Mutations in a minibinder against a DUF4286 domain-containing protein

The target is a DUF4286 domain-containing protein from the Bacteroidota/Chlorobiota group.

Target sequence: MIVYNVTVNIDPSIHKEWLNWMLTKHIPEVMATGCFLENKVLRLIKETENEGYTYAFQYLCESQAKLEEYQKNYAPQLQKDHSTRYKDKFVAFRTVLEVIQ

Starting binder sequence: RRLSDTVEIVRSDGRTKRFDPPDISSIEILFRRGKSGPLYSLKAEVVEDADGNEILRIRWFAVRDGRRRLLASEEFIVRAR

Predicted complex (target, then binder):
Amino acid sequence: MIVYNVTVNIDPSIHKEWLNWMLTKHIPEVMATGCFLENKVLRLIKETENEGYTYAFQYLCESQAKLEEYQKNYAPQLQKDHSTRYKDKFVAFRTVLEVIQ
Amino acid sequence: RRLSDTVEIVRSDGRTKRFDPPDISSIEILFRRGKSGPLYSLKAEVVEDADGNEILRIRWFAVRDGRRRLLASEEFIVRAR
Repeated sequence: MIVYNVTVNIDPSIHKEWLNWMLTKHIPEVMATGCFLENKVLRLIKETENEGYTYAFQYLCESQAKLEEYQKNYAPQLQKDHSTRYKDKFVAFRTVLEVIQ
Repeated sequence: RRLSDTVEIVRSDGRTKRFDPPDISSIEILFRRGKSGPLYSLKAEVVEDADGNEILRIRWFAVRDGRRRLLASEEFIVRAR
């Protein structure tokens, strides 16, 4: 199994609106692709409000082939939806992780 | 968790930059959130832990008046020993 991890730092001015949109629209749309088994949303605890908030969005995926299906067929539009909506308000990185335990 | 592929850094305008594990020996990206927003530094580096594992450390800093203040740190195993 693998984890598709997206770590986002979001501008404090838009934080609550962005988190609500993530939880009620974006994450549900990612899950509706059928490419992921479950998701986990984590917040990094040691941030100050002035420097933004950092969240990890972790999507559990059955296989590399399923992740490649997501990245080919769904990710471009879903990533564009986020980038267009929150232009200049976030920075992120994406990693792919193997589950060891 | 162990890194199985590349790191993709996403800028505030949606542009991305991709780094494979061998290329991530040490990287620093300076960026603003927006044209006049706060300045940030993201550092990505591969380090060795006490057990000899190679780990990817990604750190975010606020940059103000030439000083860096750590906002967040994440670590992933790149290669286990």

All structures and effects described here are computed predictions, and none has been verified by measurement.

The first mutant changes glutamate 74 to lysine in the binder's sixth strand. The starting design has no reliable placement on the target, so Glu74 has no assignable partners. The mutant scores below the start. It too lacks a settled position, leaving no contacts to explain the cost of reversing the charge.

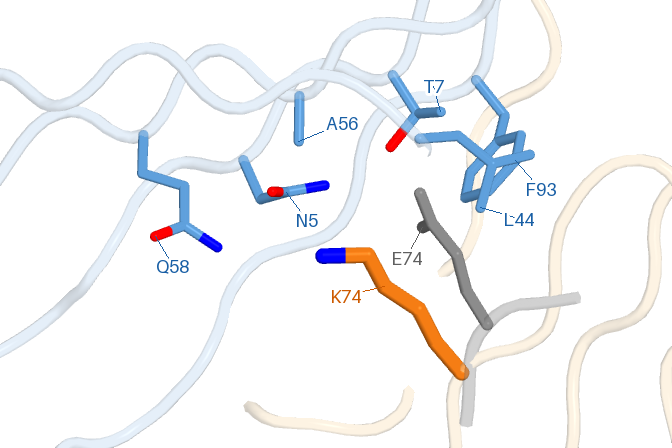
Glutamate 74 to lysine near target Asn5, Thr7 and Phe93, with the old side chain gray, the new one orange and target residues blue. In every panel, a dashed line is a polar contact in that particular model; only those that persist from model to model count as bonds in the text.

The next mutant combines aspartate 23 to arginine, in a loop, with phenylalanine 76 to arginine, in the sixth strand. Neither original residue has defined contacts. Predicted binding is about unchanged, and the start remains the running best. Arg76 lies against target Leu97, while Arg23 finds no consistent partner.

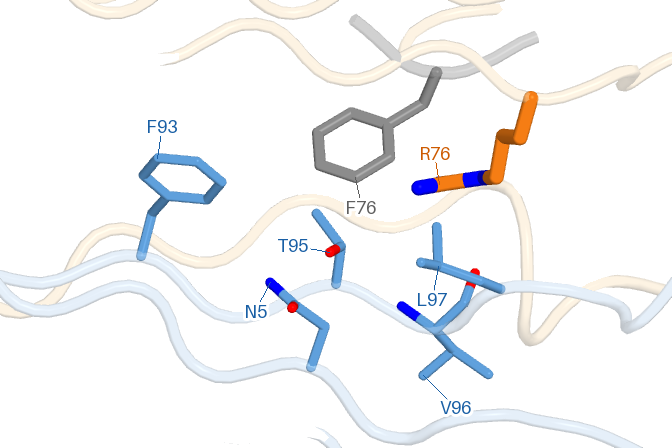
Phenylalanine 76 to arginine, with target Thr95, Val96 and Leu97.

Glutamate 8 to proline alters the first strand, again at a residue without defined partners. The mutation is predicted to weaken binding, and no dependable complex emerges. Proline lacks a backbone amide hydrogen, so it may interfere with strand pairing.

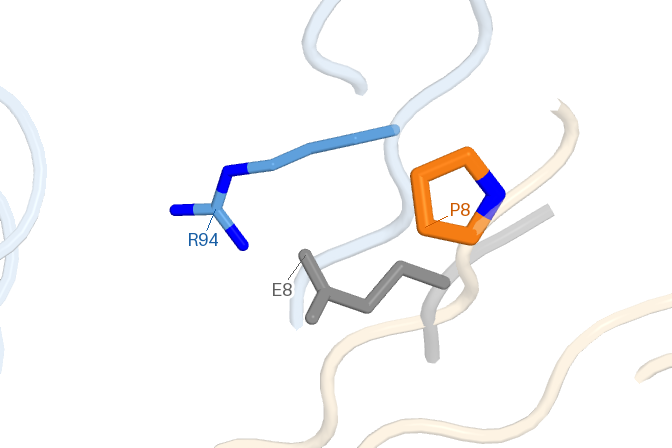
Glutamate 8 to proline, with target Arg94.

Tyrosine 40 to phenylalanine, in the fourth strand, comes together with glutamate 74 to glutamine and phenylalanine 76 to arginine. None of the old residues has established contacts. This mutant is a better predicted binder and becomes the running best. It adopts a defined position: Phe40 rests on target Asn9 and Val91, Gln74 hydrogen-bonds to target Thr95 and meets Leu97, and Arg76 grazes target Val96 through Glu98. Shedding a hydroxyl and a negative charge may make this face easier to bury, although no single mutation can be credited.

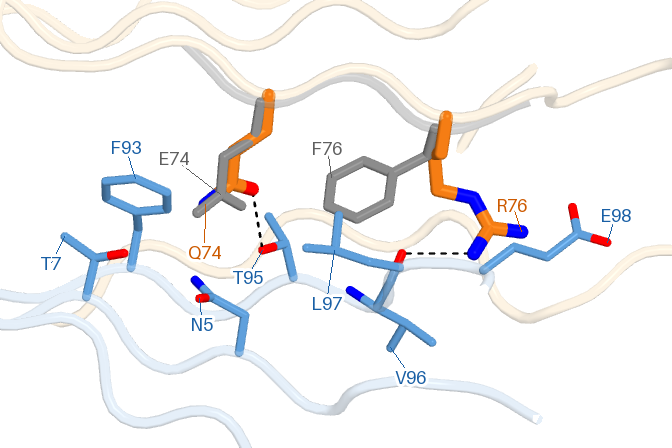
Glutamate 74 to glutamine and phenylalanine 76 to arginine near target Thr95 and Leu97, with the old binder laid onto the new pose.

Threonine 6 to leucine and valine 7 to tyrosine sit where a loop enters the first strand. Thr6 brushes target Arg94 and Thr95, and Val7 lies against that same threonine. The pair is predicted to be very harmful. The binder loses its defined position, perhaps because tyrosine overfills the space that valine occupies, though Leu6 may share the blame.

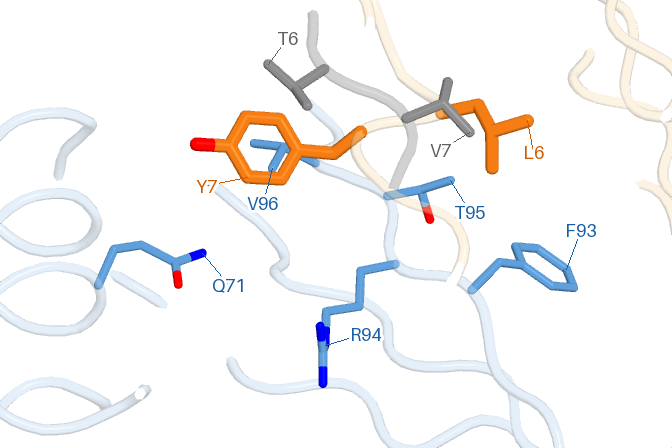
Threonine 6 to leucine and valine 7 to tyrosine, with target Arg94 and Thr95.

Another mutant changes glycine 34 to proline in a loop, phenylalanine 40 to isoleucine and arginine 76 to glycine. Gly34 skims target Asp88, Phe40 covers target Asn9 and Val91, and Arg76 is loosely associated with the target around Leu97. The mutant scores far below the running best and cannot be placed reliably. A stiffer loop, a missing aromatic ring or a more flexible strand could each contribute.

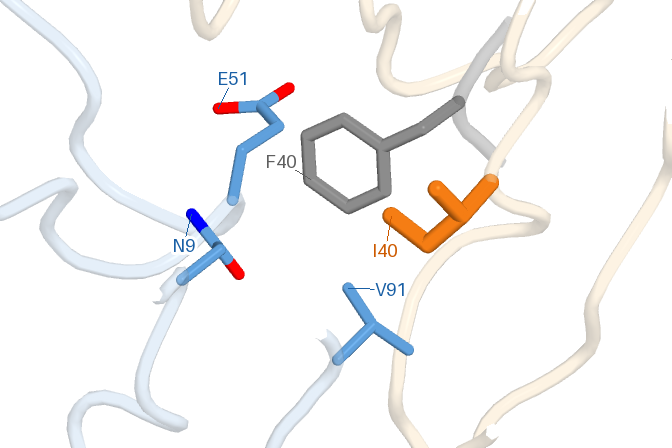
Phenylalanine 40 to isoleucine, with target Asn9, Glu51 and Val91.

Arginine 11 to phenylalanine replaces a first-strand residue in faint contact with target Phe90. It is predicted to strengthen binding and is carried forward. Phe11 makes the same faint contact, so the interface does not explain the gain. The ring might instead stabilize the binder's own strand.

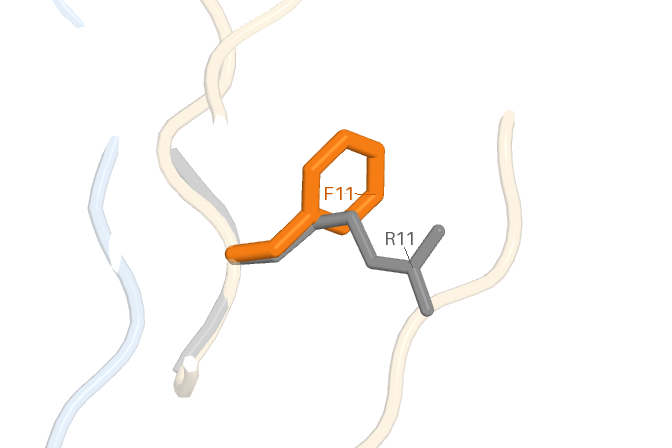
Arginine 11 to phenylalanine, with no target residue close enough to be drawn.

Arginine 33 to leucine lies in the third strand. On the target, Arg33 hydrogen-bonds to Asn9 and the backbone of Glu51, forms a salt bridge with Asp11, and also contacts Ile10, Lys89, Phe90 and Val91. The mutant is expected to be a much weaker binder, and its placement becomes uncertain. Leucine is shorter and has no charge or side-chain hydrogen-bond donors, so it probably cannot hold this polar network together.

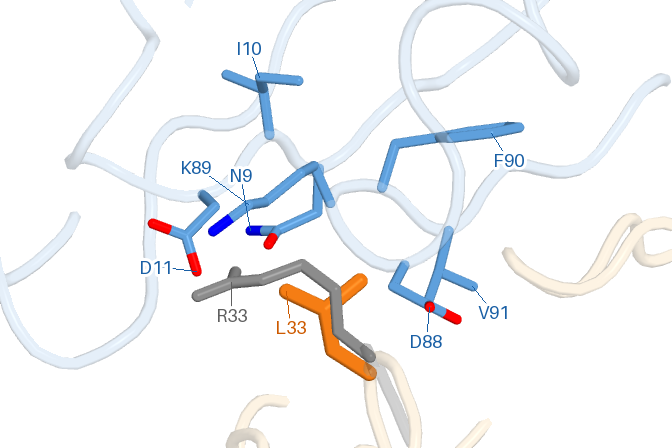
Arginine 33 to leucine, with target Asn9, Asp11, Lys89 and Phe90.

Valine 10 to tryptophan, in the first strand, is paired with tryptophan 60 to histidine, in the fifth. Val10 nestles among target Phe90, Ala92 and Arg94 and shares a backbone hydrogen bond with Ala92. Trp60 lies over target Asn9, Val91 and Phe93. The mutant is a far poorer predicted binder, with no settled complex. Crowding at position 10 and lost nonpolar surface at position 60 are both plausible causes.

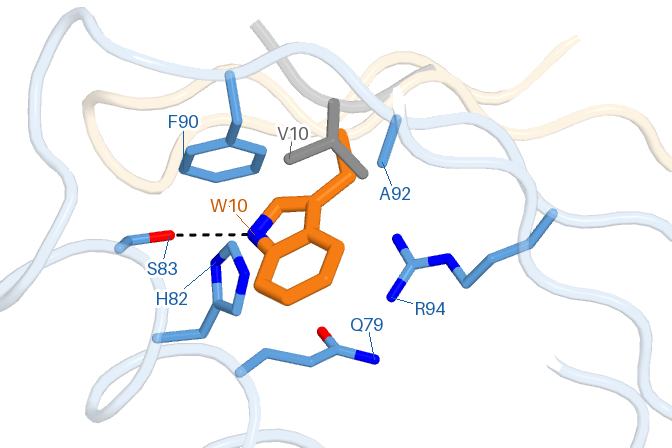
Valine 10 to tryptophan, with target Gln79, Phe90, Ala92 and Arg94.

Arginine 1 to methionine changes the binder's amino terminus, where the backbone hydrogen-bonds to target Gln64. The mutation is predicted to be harmless but no help, and it is not kept. Met1 has no lasting target contact, which suggests that the terminal hydrogen bond is worth little.

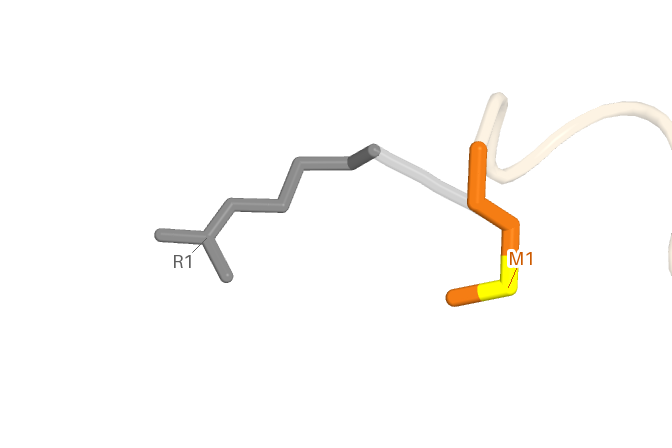
Arginine 1 to methionine, with the old binder laid onto the new pose and no target residue near enough to draw.

Glycine 14 to serine, in the second strand, accompanies proline 38 to glutamine, in the fourth. Gly14 just reaches target Ser83, and Pro38 leans on target Glu51. The mutant scores below the running best. Both new residues keep those contacts, and binder Gln74 closes on target Leu97, but binder Ile58 parts from target Phe93. That lost packing, or altered backbone preferences, may account for the decline.

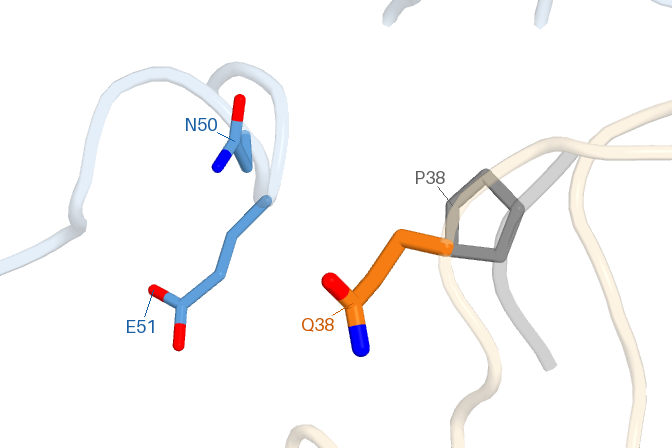
Proline 38 to glutamine, with target Asn50 and Glu51.

Proline 38 to tyrosine is tried with arginine 2 to methionine in the amino-terminal loop. Pro38 adjoins target Glu51, and Arg2 lightly touches target Gln64. The pair is predicted to weaken binding. Tyr38 spans target Asn50 and Glu51, Met2 reaches target Val96, and binder Trp60 adds target Ala92. However, binder Leu3 leaves target Glu68, and binder Ser12 loses its hydrogen bond to the backbone of target Phe90. These losses may outweigh the added packing, or proline's rigidity may itself matter.

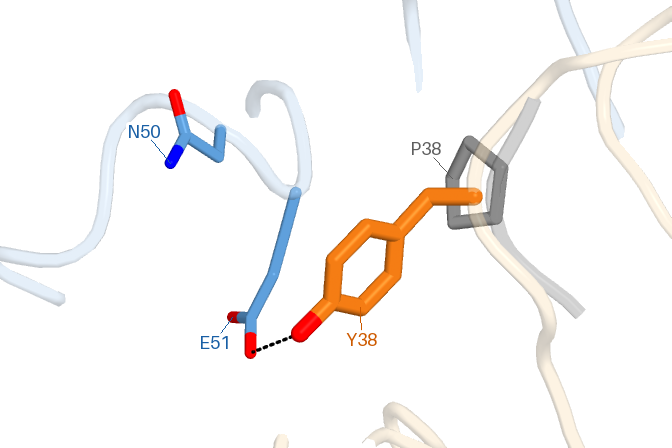
Proline 38 to tyrosine, with target Asn50 and Glu51.

Serine 4 to leucine, in the amino-terminal loop, comes with alanine 72 to serine, in the sixth strand. Ser4 hydrogen-bonds to target Gln64 and contacts Val96, while Ala72 has no regular partner. The mutant scores above the running best and replaces it. Leu4 gives up the hydrogen bond but stays against target Val96, and Ser72 grazes target Phe93. Binder Gln74 gains packing with target Thr95, while binder Ile58 and Trp60 lose target Phe93 and Asn9, respectively. Leucine may be a better nonpolar match for the target's valine, but its effect is not isolated.

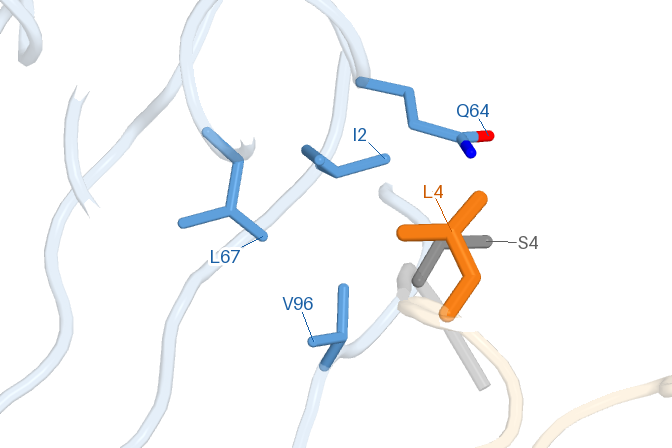
Serine 4 to leucine, with target Ile2, Gln64, Leu67 and Val96.

Valine 10 to phenylalanine changes only the residue seated among target Phe90, Ala92 and Arg94. It is predicted to weaken binding greatly. Phe10 keeps the backbone hydrogen bond and reaches target Gln79 but loses Arg94. Binder Val7 leaves target Thr95, and binder Ser12 rearranges against target Lys87, Asp88 and Phe90, losing its backbone pairing with Asp88. The larger side chain appears to disturb the fit along the strand.

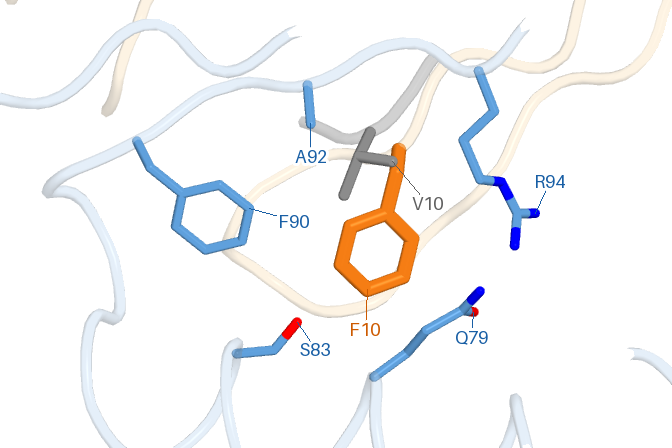
Valine 10 to phenylalanine, with target Gln79, Phe90, Ala92 and Arg94.

Arginine 32 to methionine, in the third strand, is combined with glutamine 74 to leucine. Arg32 skims target Val91, while Gln74 lies against target Thr95 and Leu97 and hydrogen-bonds to the threonine. The mutant is expected to be a much weaker binder. Met32 keeps the marginal contact, and Leu74 settles against target Phe93 and Leu97. The lost hydrogen bond is a likely cause, though Met32 cannot be excluded.

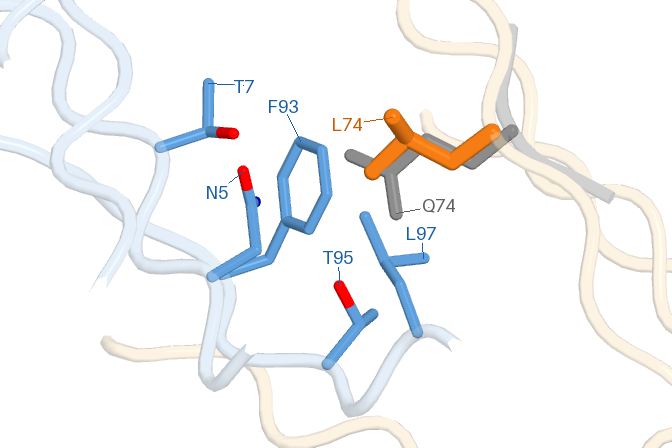
Glutamine 74 to leucine, with target Phe93, Thr95 and Leu97.

Valine 10 to methionine is joined by phenylalanine 40 to tyrosine, which restores the starting residue there. Val10 contacts target Phe90, Ala92 and Arg94, and Phe40 contacts target Asn9 and Val91. The mutant scores far below the running best and has no reliable placement. The longer chain at position 10 may crowd the strand, and the hydroxyl at position 40 may be costly to bury.

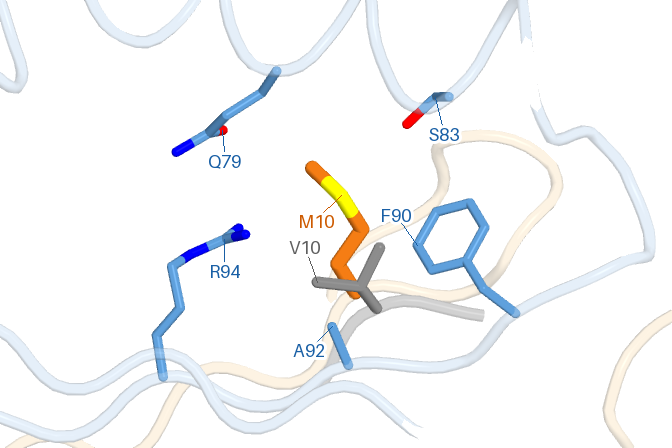
Valine 10 to methionine, with target Phe90, Ala92 and Arg94.

Isoleucine 9 to alanine shortens a first-strand residue that only brushes target Ala92 and Phe93. The mutation is predicted to be helpful and is retained. Ala9 makes the same light contacts. Elsewhere, the backbone of binder Arg1 bonds to target Gln64 and binder Phe40 reaches target Glu51, while binder Arg33 leaves target Val91 and binder Arg76 loses a hydrogen bond to the backbone of target Val96. The binder may be settling differently, but these mixed changes give no clear explanation.

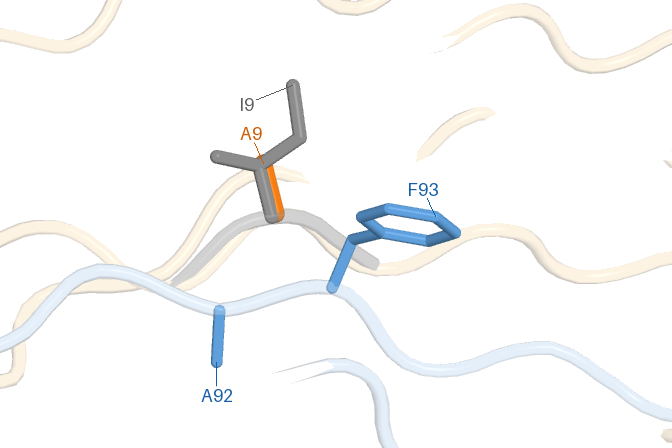
Isoleucine 9 to alanine, with target Ala92 and Phe93.

Phenylalanine 31 to methionine, in the third strand, is paired with alanine 80 to leucine, in the carboxy-terminal loop. Phe31 rests on target Val91, and Ala80 has no steady partner. The mutant is a better predicted binder, and both mutations are kept. Met31 still meets target Val91, Leu80 remains unengaged, and binder Arg1 loses its bond to target Gln64. Flexible methionine may fit more easily than a rigid ring, but the contacts do not show which mutation helps.

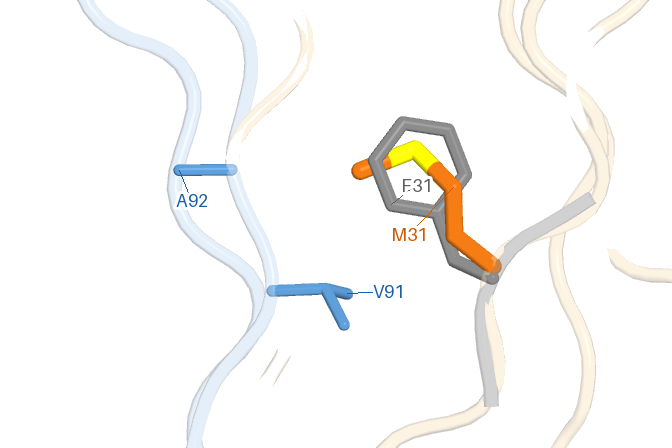
Phenylalanine 31 to methionine, with target Val91 and Ala92.

This last mutant is the best overall, scoring far above the start with a confidently modelled interface. It carries Leu4, Ala9, Phe11, Met31, Phe40, Ser72, Gln74, Arg76 and Leu80 in place of the original residues.

Final binder sequence: RRLLDTVEAVFSDGRTKRFDPPDISSIEILMRRGKSGPLFSLKAEVVEDADGNEILRIRWFAVRDGRRRLLSSQERIVRLR

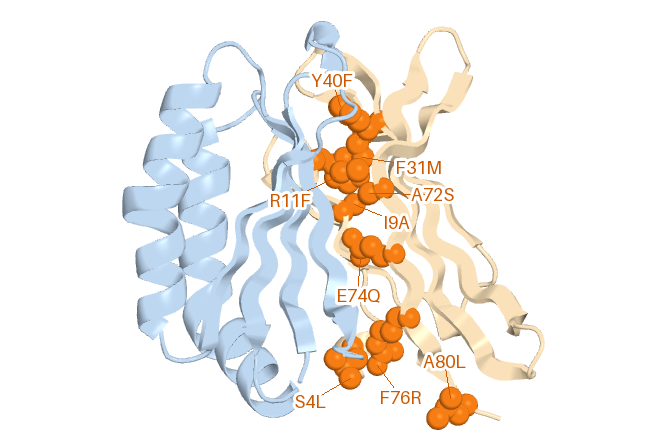
The final complex, with the target pale blue, the binder pale orange and side chains that differ from the start as orange spheres.

Against this target, the predictions favor a binder that pairs with the target backbone: binder Glu8, Val10 and Ser12 bond to target Arg94, Ala92 and Asp88, respectively, and Glu8 adds a salt bridge to Arg94. They favor compact valine at position 10, since every mutant with a larger residue there scores far lower, although only phenylalanine is tested alone. They also favor two polar anchors, an arginine at position 33 for target Asn9 and Asp11 and, less certainly, a glutamine at position 74 for target Thr95.

Around these anchors, the favored design is largely nonpolar. Binder Met31, Phe40, Leu42 and Trp60 cover target Val91 and Phe93, binder Val7 and Ile58 meet target Thr95, and binder Leu3 and Leu4 reach target Leu67 and Val96. The predictions disfavor proline at position 8, bulk at position 10 and leucine in place of Arg33. On the weaker evidence of combined mutations, they also disfavor replacing binder Val7, Pro38, Phe40, Trp60 or Gln74. Added packing is generally not favored when it disturbs the paired strand or its polar anchors.